# Binder variants against riboflavin biosynthesis protein RibD

Target, RibD from Chloroflexota: MPSPPMQRALALAGQAGHVSPNPAVGCVIVKDGQVVGEGYYAGPGSPHAEVAALSKAGATARGATVYVTLEPCRHDVSSSTGQPRLSCSRALIDTGVGRVVCSMIDPDPRTSGQGKAALEAEGIEVEVGDGAEEASKLMEAYLKHRRTGLPFVIVKYAASLDGRIAAASGDSRWVSGPETLHWAHANRPLLDAIMVGASTVVIDDPQLTARPDGVLSEHQPLRVVVDSTGRISAEASVLKGDSKTLIATTHRSAAEWRRQIEASGAQVLVMPPADDGRVPLRRLLEELGRRGVLSLLVEGGGVLHGSFFDQRLVDKVTAVIAPMIVGAGAMAVDGAGAQRMAGAVHLRDITIGRLGDDILVTGYPVWPAGG

Starting minibinder: MIFEFLFLREVFEALYSGNPSLKITLDKDGNKIYRFIRTAKSGTEYDVRVKKNKDTGLILEFELRKRR

This is the structural model for those sequences.
Amino acid sequence: MPSPPMQRALALAGQAGHVSPNPAVGCVIVKDGQVVGEGYYAGPGSPHAEVAALSKAGATARGATVYVTLEPCRHDVSSSTGQPRLSCSRALIDTGVGRVVCSMIDPDPRTSGQGKAALEAEGIEVEVGDGAEEASKLMEAYLKHRRTGLPFVIVKYAASLDGRIAAASGDSRWVSGPETLHWAHANRPLLDAIMVGASTVVIDDPQLTARPDGVLSEHQPLRVVVDSTGRISAEASVLKGDSKTLIATTHRSAAEWRRQIEASGAQVLVMPPADDGRVPLRRLLEELGRRGVLSLLVEGGGVLHGSFFDQRLVDKVTAVIAPMIVGAGAMAVDGAGAQRMAGAVHLRDITIGRLGDDILVTGYPVWPAGG
Amino acid sequence: MIFEFLFLREVFEALYSGNPSLKITLDKDGNKIYRFIRTAKSGTEYDVRVKKNKDTGLILEFELRKRR
Repeated sequence: MPSPPMQRALALAGQAGHVSPNPAVGCVIVKDGQVVGEGYYAGPGSPHAEVAALSKAGATARGATVYVTLEPCRHDVSSSTGQPRLSCSRALIDTGVGRVVCSMIDPDPRTSGQGKAALEAEGIEVEVGDGAEEASKLMEAYLKHRRTGLPFVIVKYAASLDGRIAAASGDSRWVSGPETLHWAHANRPLLDAIMVGASTVVIDDPQLTARPDGVLSEHQPLRVVVDSTGRISAEASVLKGDSKTLIATTHRSAAEWRRQIEASGAQVLVMPPADDGRVPLRRLLEELGRRGVLSLLVEGGGVLHGSFFDQRLVDKVTAVIAPMIVGAGAMAVDGAGAQRMAGAVHLRDITIGRLGDDILVTGYPVWPAGG
Repeated sequence: MIFEFLFLREVFEALYSGNPSLKITLDKDGNKIYRFIRTAKSGTEYDVRVKKNKDTGLILEFELRKRR
């Protein structure tokens, strides 16, 4: 269980909105049993959490204990603006803090351990581990991206109890309850990208914008459409508005179609097709990671979800289950699948919620041995 | 915790803003249960319930229900 100051720092980190490419960090400064300063990283162009907390504490930070959810940085150039700045480690040293407690070391291979080393070289005690489990969950997208260069991939679907996302007729006009719609839109401003397959665009014509409470949020995730053969219309709603759109396609799409899509203002990424004739998903994820996408929400359809599971590309599952039976129709996950029950993908660290009459299940895939 | 993160934020805001509807109780295992009313920018009100693990603070359960 995290210490009370670290619990507060973790809660402060949770106040941040969209902070990519940086992690959500919180900081609390304690002197003589009293909180004398606190802060969190509010996003690009803002001070780091440690600097914000030091600003509040002023001179009382001298000799204090600093609780921070991630190892203080050593960089003297802002990663978000490119401008010179005093590193968080240097700021803590110059203030003369007595001790630093951080939840975890920054896994960024360029800097890992350097902040701790700089502090210790100046005689500042550093403790690592307080609240590590909670900090890891809070920063899961950042951690995956820094360790692998790949986005953290969340598969989300809403399905009937029998696992269908559309009726046999093709009718996919899903009537989610207001709580589910509210929840879905409230999460979109936190994401770096949202992905759908071409069939979803053709059938549902989604905007894929972030509109919590009906209001367009300041941050809009990158809208990614996987369209291996060029099936979407140049008039699709996902191509409109100020939000950026990337169409991932293959050489199987017509050049004239690609020109029409580009004329709408969307970017087209053309890739050699995989063996199955589709966009090579792992290569697409590598490109998205290179572009700084840390979190990616995959919102279907069933074939795209199936491909992500078949290729073991899913980090987290979010399934909304409506209390209804459709009986037939499009499956929520429609891939090659397991040949035997022992090959099924299990989920760990399950969370269960209720969104009005809908049931939400989240969990993290555990991939069976072999492959 | 990206999707659970929204509910952590909701609990924090209820605690720090002094939400007058906030109630905190314990379940039989000692886990904290936070209940409050959230008002969206549209004016729509939601009943919110969040259960946190007593040892880790991670979310075990949550519920969102639109008020009439």

All structures and outcomes here are computed predictions, untested by experiment.

## Round 1

Problem: Binder Met1 contacts target Lys137 and Glu140, while binder Glu4 bonds to target Lys316 and Thr362. Would M1W+E4M hurt predicted binding?

Solution: No, likely no real effect, so the start remains the running best. Trp1 rests against target Lys137, Leu138 and Glu140. Met4 loses the salt bridge and hydrogen bond, but a new bridge from binder Lys52 to target Glu134 may compensate.

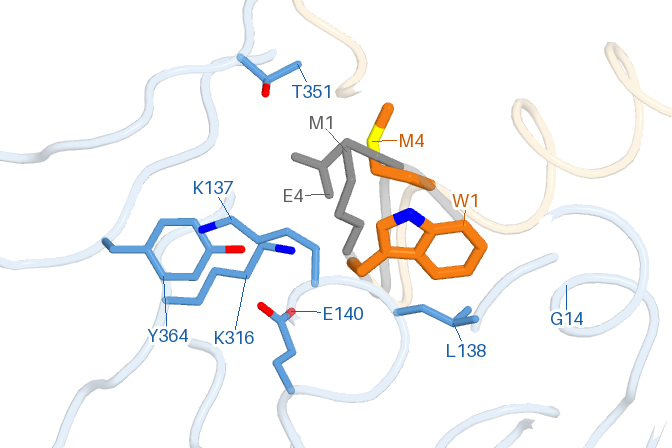
M1W+E4M, with old side chains gray, new ones orange, and target residues including Lys137, Glu140 and Lys316 blue. Only one of the repeated predictions is pictured each time, with dashes for its possible hydrogen bonds; only those that persist from model to model count as bonds in the text.

## Round 2

Problem: Binder Leu58 touches target Glu133 and Glu134; binder Phe62 lies against target Thr351, Gly353 and Leu360. Can L58Y+F62D be regarded as beneficial?

Solution: No, it is predicted to be highly detrimental, and no reliable pose emerges. Placing a charge on a largely nonpolar patch may be costly, though either mutation could be responsible.

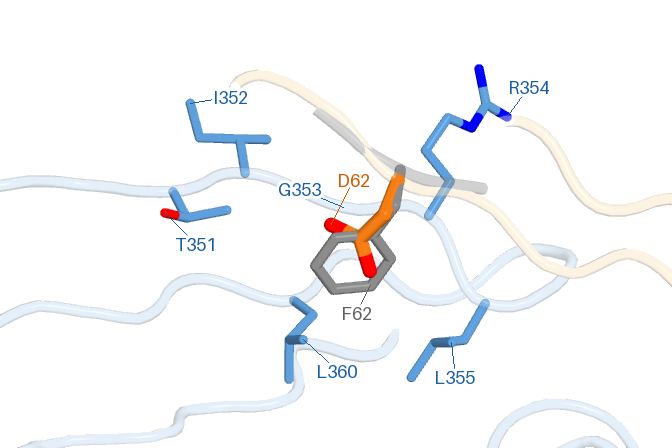
F62D overlaid on the earlier pose, near target Thr351, Gly353 and Leu360.

## Round 3

Problem: Phe12, in the binder's helix, meets target Ala11, Leu12 and Gln15. Is the F12L variant a stronger binder in prediction?

Solution: No, it is predicted to be weaker, and its placement is uncertain. Leucine may cover this target helix less well than a flat ring does.

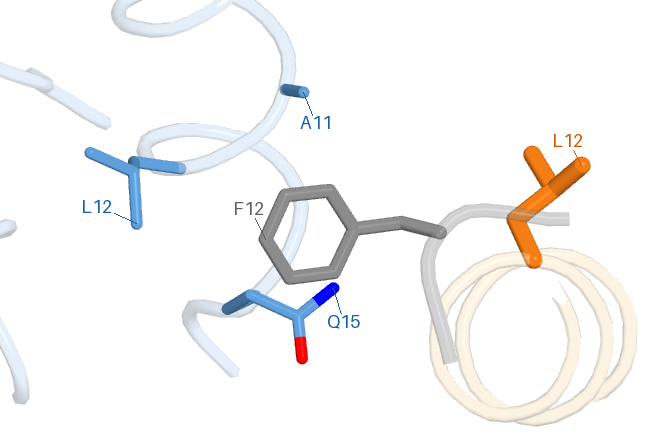
F12L overlaid on the earlier pose, beside target Ala11, Leu12 and Gln15.

## Round 4

Problem: Binder Ser42 grazes target Asp213; binder Arg65 bonds to the target's Gly356 backbone and Asp357. Would S42H+R65K hurt predicted binding?

Solution: No, little change is expected. Both new residues only brush the target, and binder Lys41 loses its hydrogen bond to Asp213, suggesting these polar links are dispensable.

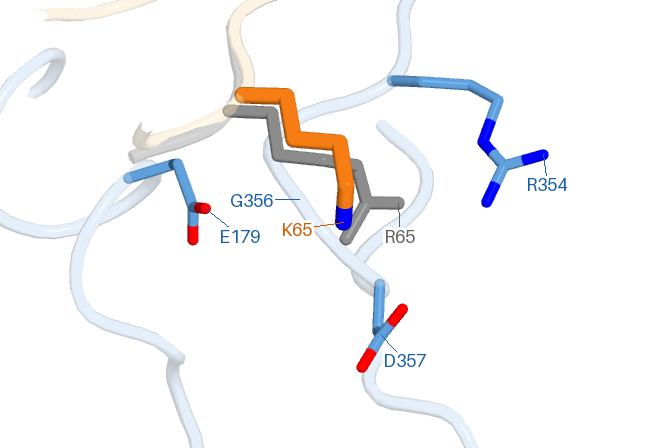
R65K near target Gly356 and Asp357.

## Round 5

Problem: Glu10, in the binder's helix, makes no lasting target contact. Can E10I be considered helpful?

Solution: Yes, a benefit is predicted, and this becomes the running best. Ile10 has no lasting contact either, although binder Phe5 now reaches target Ala13. The contacts do not clearly explain the gain.

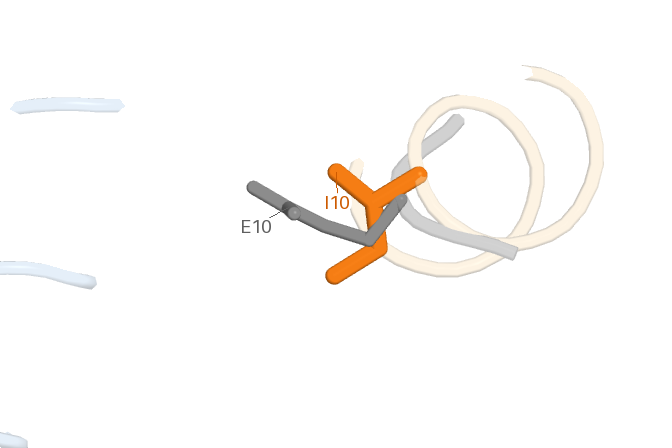
E10I, with no target residue close enough to draw.

## Round 6

Problem: Binder Glu13 skims target Gln15; binder Lys66 rests on target Pro178 and Glu179. Is E13D+K66I expected to bind more strongly?

Solution: No, it should bind about as well. Both positions keep their contacts, though binder Leu64 leaves Glu179. Position 66 hydrogen-bonds through its backbone, which may make its charge unnecessary.

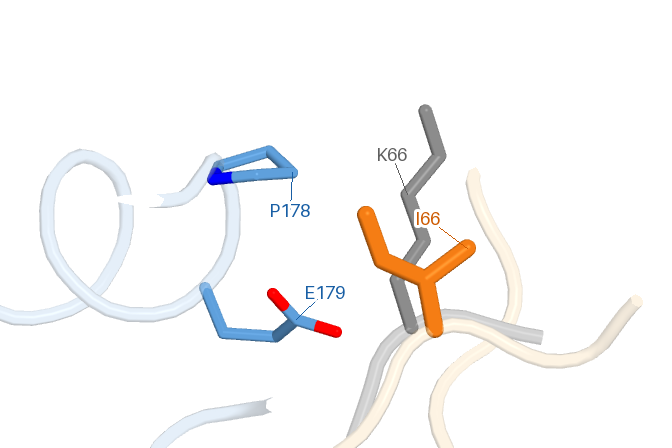
K66I beside target Pro178 and Glu179.

## Round 7

Problem: Binder Ile59 makes a backbone hydrogen bond to target Thr351; binder Glu63 lies against target Arg354. Would I59Q+E63S hurt binding?

Solution: Yes, it is predicted to hurt badly, leaving no dependable pose. The mutations may unsettle the binder strand that pairs with the target, but their effects cannot be separated.

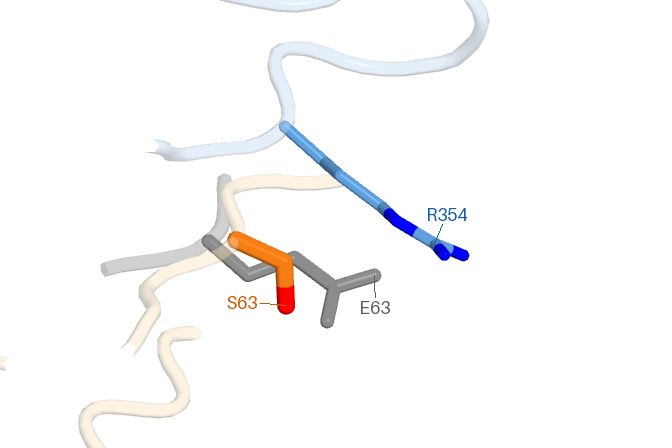
E63S beside target Arg354.

## Round 8

Problem: In the running best, binder Met1 touches target Leu190, and binder Asp55 pairs backbones with the target's own Met1. Can M1R+D55W be regarded as beneficial?

Solution: No, the prediction is far worse. Without a trustworthy pose, it is unclear whether the charge changes or tryptophan's bulk in a loop are to blame.

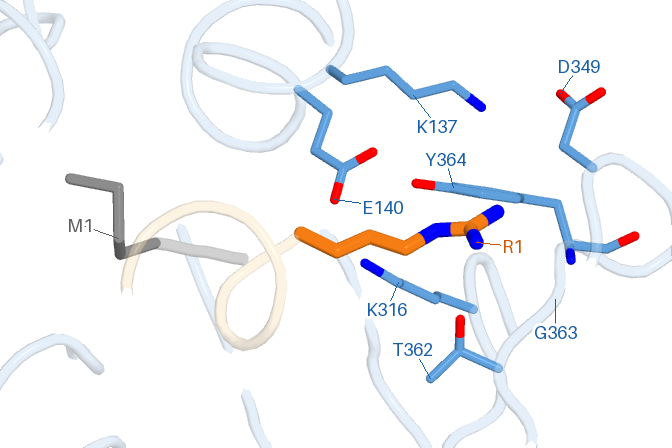
M1R overlaid on the earlier pose, near target Lys137, Glu140 and Lys316.

## Round 9

Problem: On the binder's helix, Phe5 touches target Ala13, Gly14 and Leu138, while neighboring Leu6 touches target Ala186. Is F5R+L6F predicted to bind more strongly?

Solution: Yes, the modelled gain is large, and both mutations join E10I in the running best. Arg5 hydrogen-bonds to the backbone of target Gly14 and Ala16, while Phe6 spreads across target His182, Trp183 and Ala186. Polar anchoring and fuller packing may both contribute.

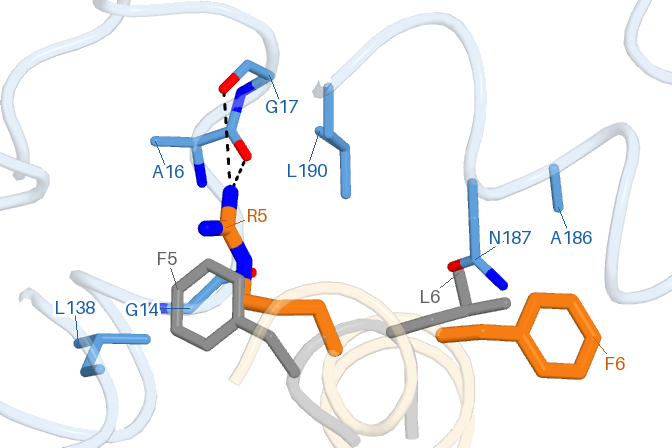
F5R+L6F among target Gly14, Ala16, Ala186 and Leu190.

## Round 10

Problem: Binder Phe12 still covers target Ala11, Leu12 and Gln15. Would F12H hurt predicted binding?

Solution: No, likely no real effect. His12 keeps Ala11 and Gln15 but loses Leu12. Given leucine's earlier result, ring shape may matter more than hydrophobicity here.

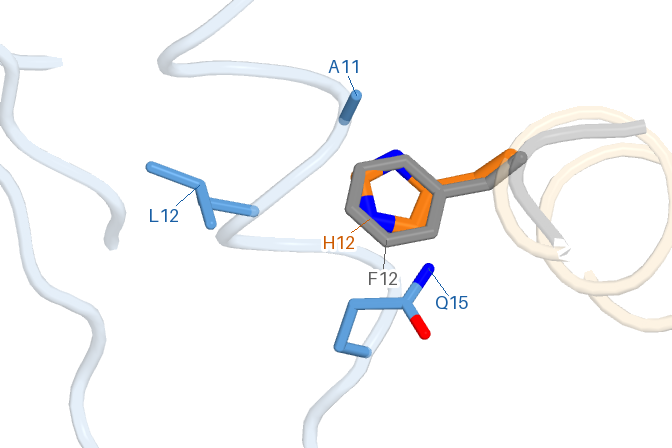
F12H beside target Ala11, Leu12 and Gln15.

## Round 11

Problem: Binder Arg5 bonds to the target backbone at Gly14 and Ala16. Can R5W be counted as beneficial?

Solution: No, it is predicted to be detrimental. Trp5 lies against target Ala24, Leu138 and Leu190 but loses those hydrogen bonds, which packing apparently cannot replace.

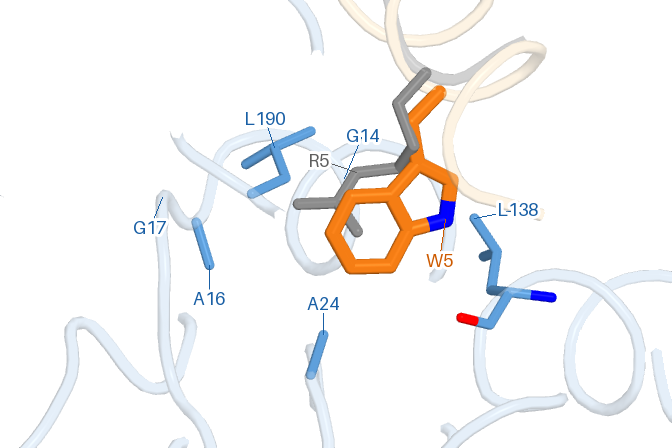
R5W among target Gly14, Ala16, Ala24, Leu138 and Leu190.

## Round 12

Problem: Binder Phe62 covers target Thr351, Gly353, Leu355 and Leu360, and pairs backbones with target Ile352 and Arg354. Is F62E expected to bind more strongly?

Solution: No, it is predicted to be far weaker. Glu62 retains the backbone pairing but loses Gly353 and Leu355. Consistent with round 2, this patch seems to favor a hydrophobic ring over an acid.

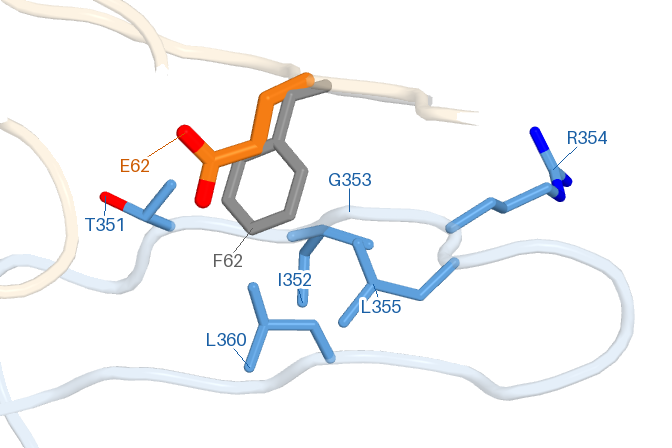
F62E against target Thr351, Gly353, Leu355 and Leu360.

## Round 13

Problem: Binder Phe3 nestles among target Ile154, Lys156, Trp183, Asn187 and Leu297; binder Thr56 touches target Glu133. Would F3L+T56N hurt binding?

Solution: No, little change is predicted. The smaller Leu3 contacts target Trp183, Asn187 and Thr318, and Asn56 adds a hydrogen bond to Glu133. Leucine may suffice, or the mutations may offset each other.

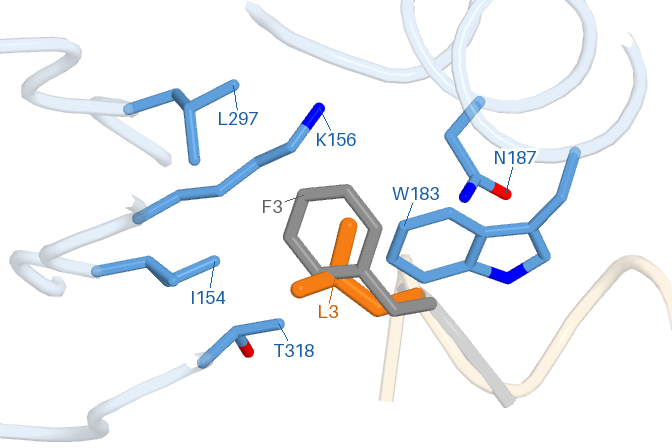
F3L among target Ile154, Trp183, Asn187 and Thr318.

## Round 14

Problem: Ala40, on a binder strand, grazes target His182 and Asp213. Can A40L be regarded as beneficial?

Solution: No, it is predicted to be inconsequential. Leu40 settles against His182, but binder Arg5 loses its bond to target Gly14, perhaps cancelling any gain.

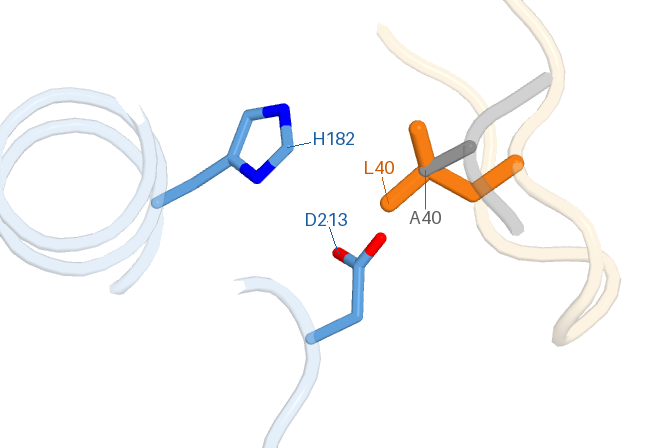
A40L near target His182 and Asp213.

## Round 15

Problem: On the binder's helix, Phe7 touches target Trp183 and Tyr16 touches target Arg8. Is F7M+Y16E predicted to be a stronger binder?

Solution: Yes, it should be stronger, and it becomes the running best. Glu16 forms a salt bridge with Arg8, which binder Phe12 now also touches. Met7 only brushes Trp183, while binder Phe62 gains that contact. Charge pairing plausibly helps, though neither mutation is tested alone.

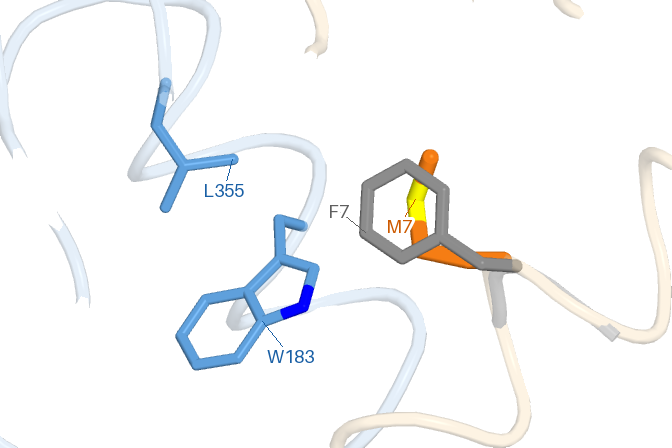
F7M near target Trp183 and Leu355.

## Round 16

Problem: Binder Met1 contacts target Lys137, Leu138 and Glu140. Would M1Y hurt predicted binding?

Solution: No, likely no real effect, so Met1 stays. Tyr1 keeps those neighbors but loses the backbone bond to Lys137. As with tryptophan, this terminus seems to accommodate a ring.

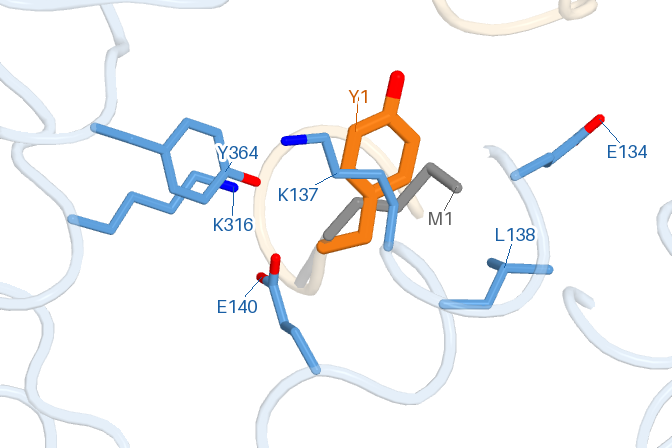
M1Y beside target Lys137, Leu138 and Glu140.

## What this target wants

The overall best carries F5R+L6F+F7M+E10I+Y16E and ranks far above the start, with a confidently predicted interface.

Final sequence: MIFERFMLRIVFEALESGNPSLKITLDKDGNKIYRFIRTAKSGTEYDVRVKKNKDTGLILEFELRKRR

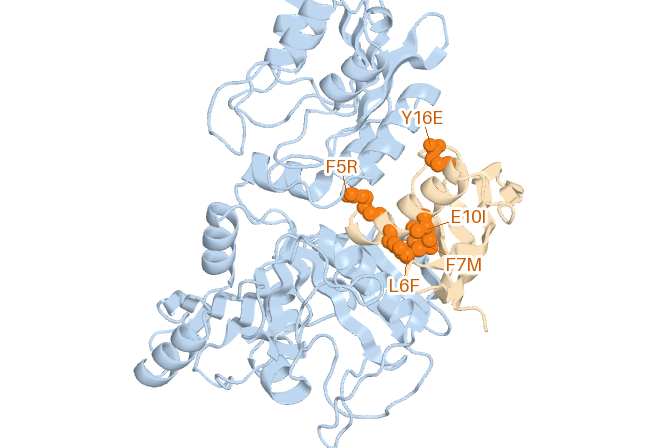
The final complex, with the target pale blue, the binder pale orange, and side chains that differ from the start as orange spheres.

On the binder's helix, the predictions favor arginine at 5 to hydrogen-bond with the target backbone, a ring at 12, and isoleucine over glutamate at 10. Hydrophobic residues at 3 and 6 lie against target Trp183, and an acid at 16 complements target Arg8, although the mutations at these positions are tested only in pairs.

On the binder's pairing strand, the predictions favor keeping Phe62 over target Leu355 and Leu360. They argue against an acid at binder position 62, tryptophan at 5, leucine at 12, and the combinations I59Q+E63S and M1R+D55W.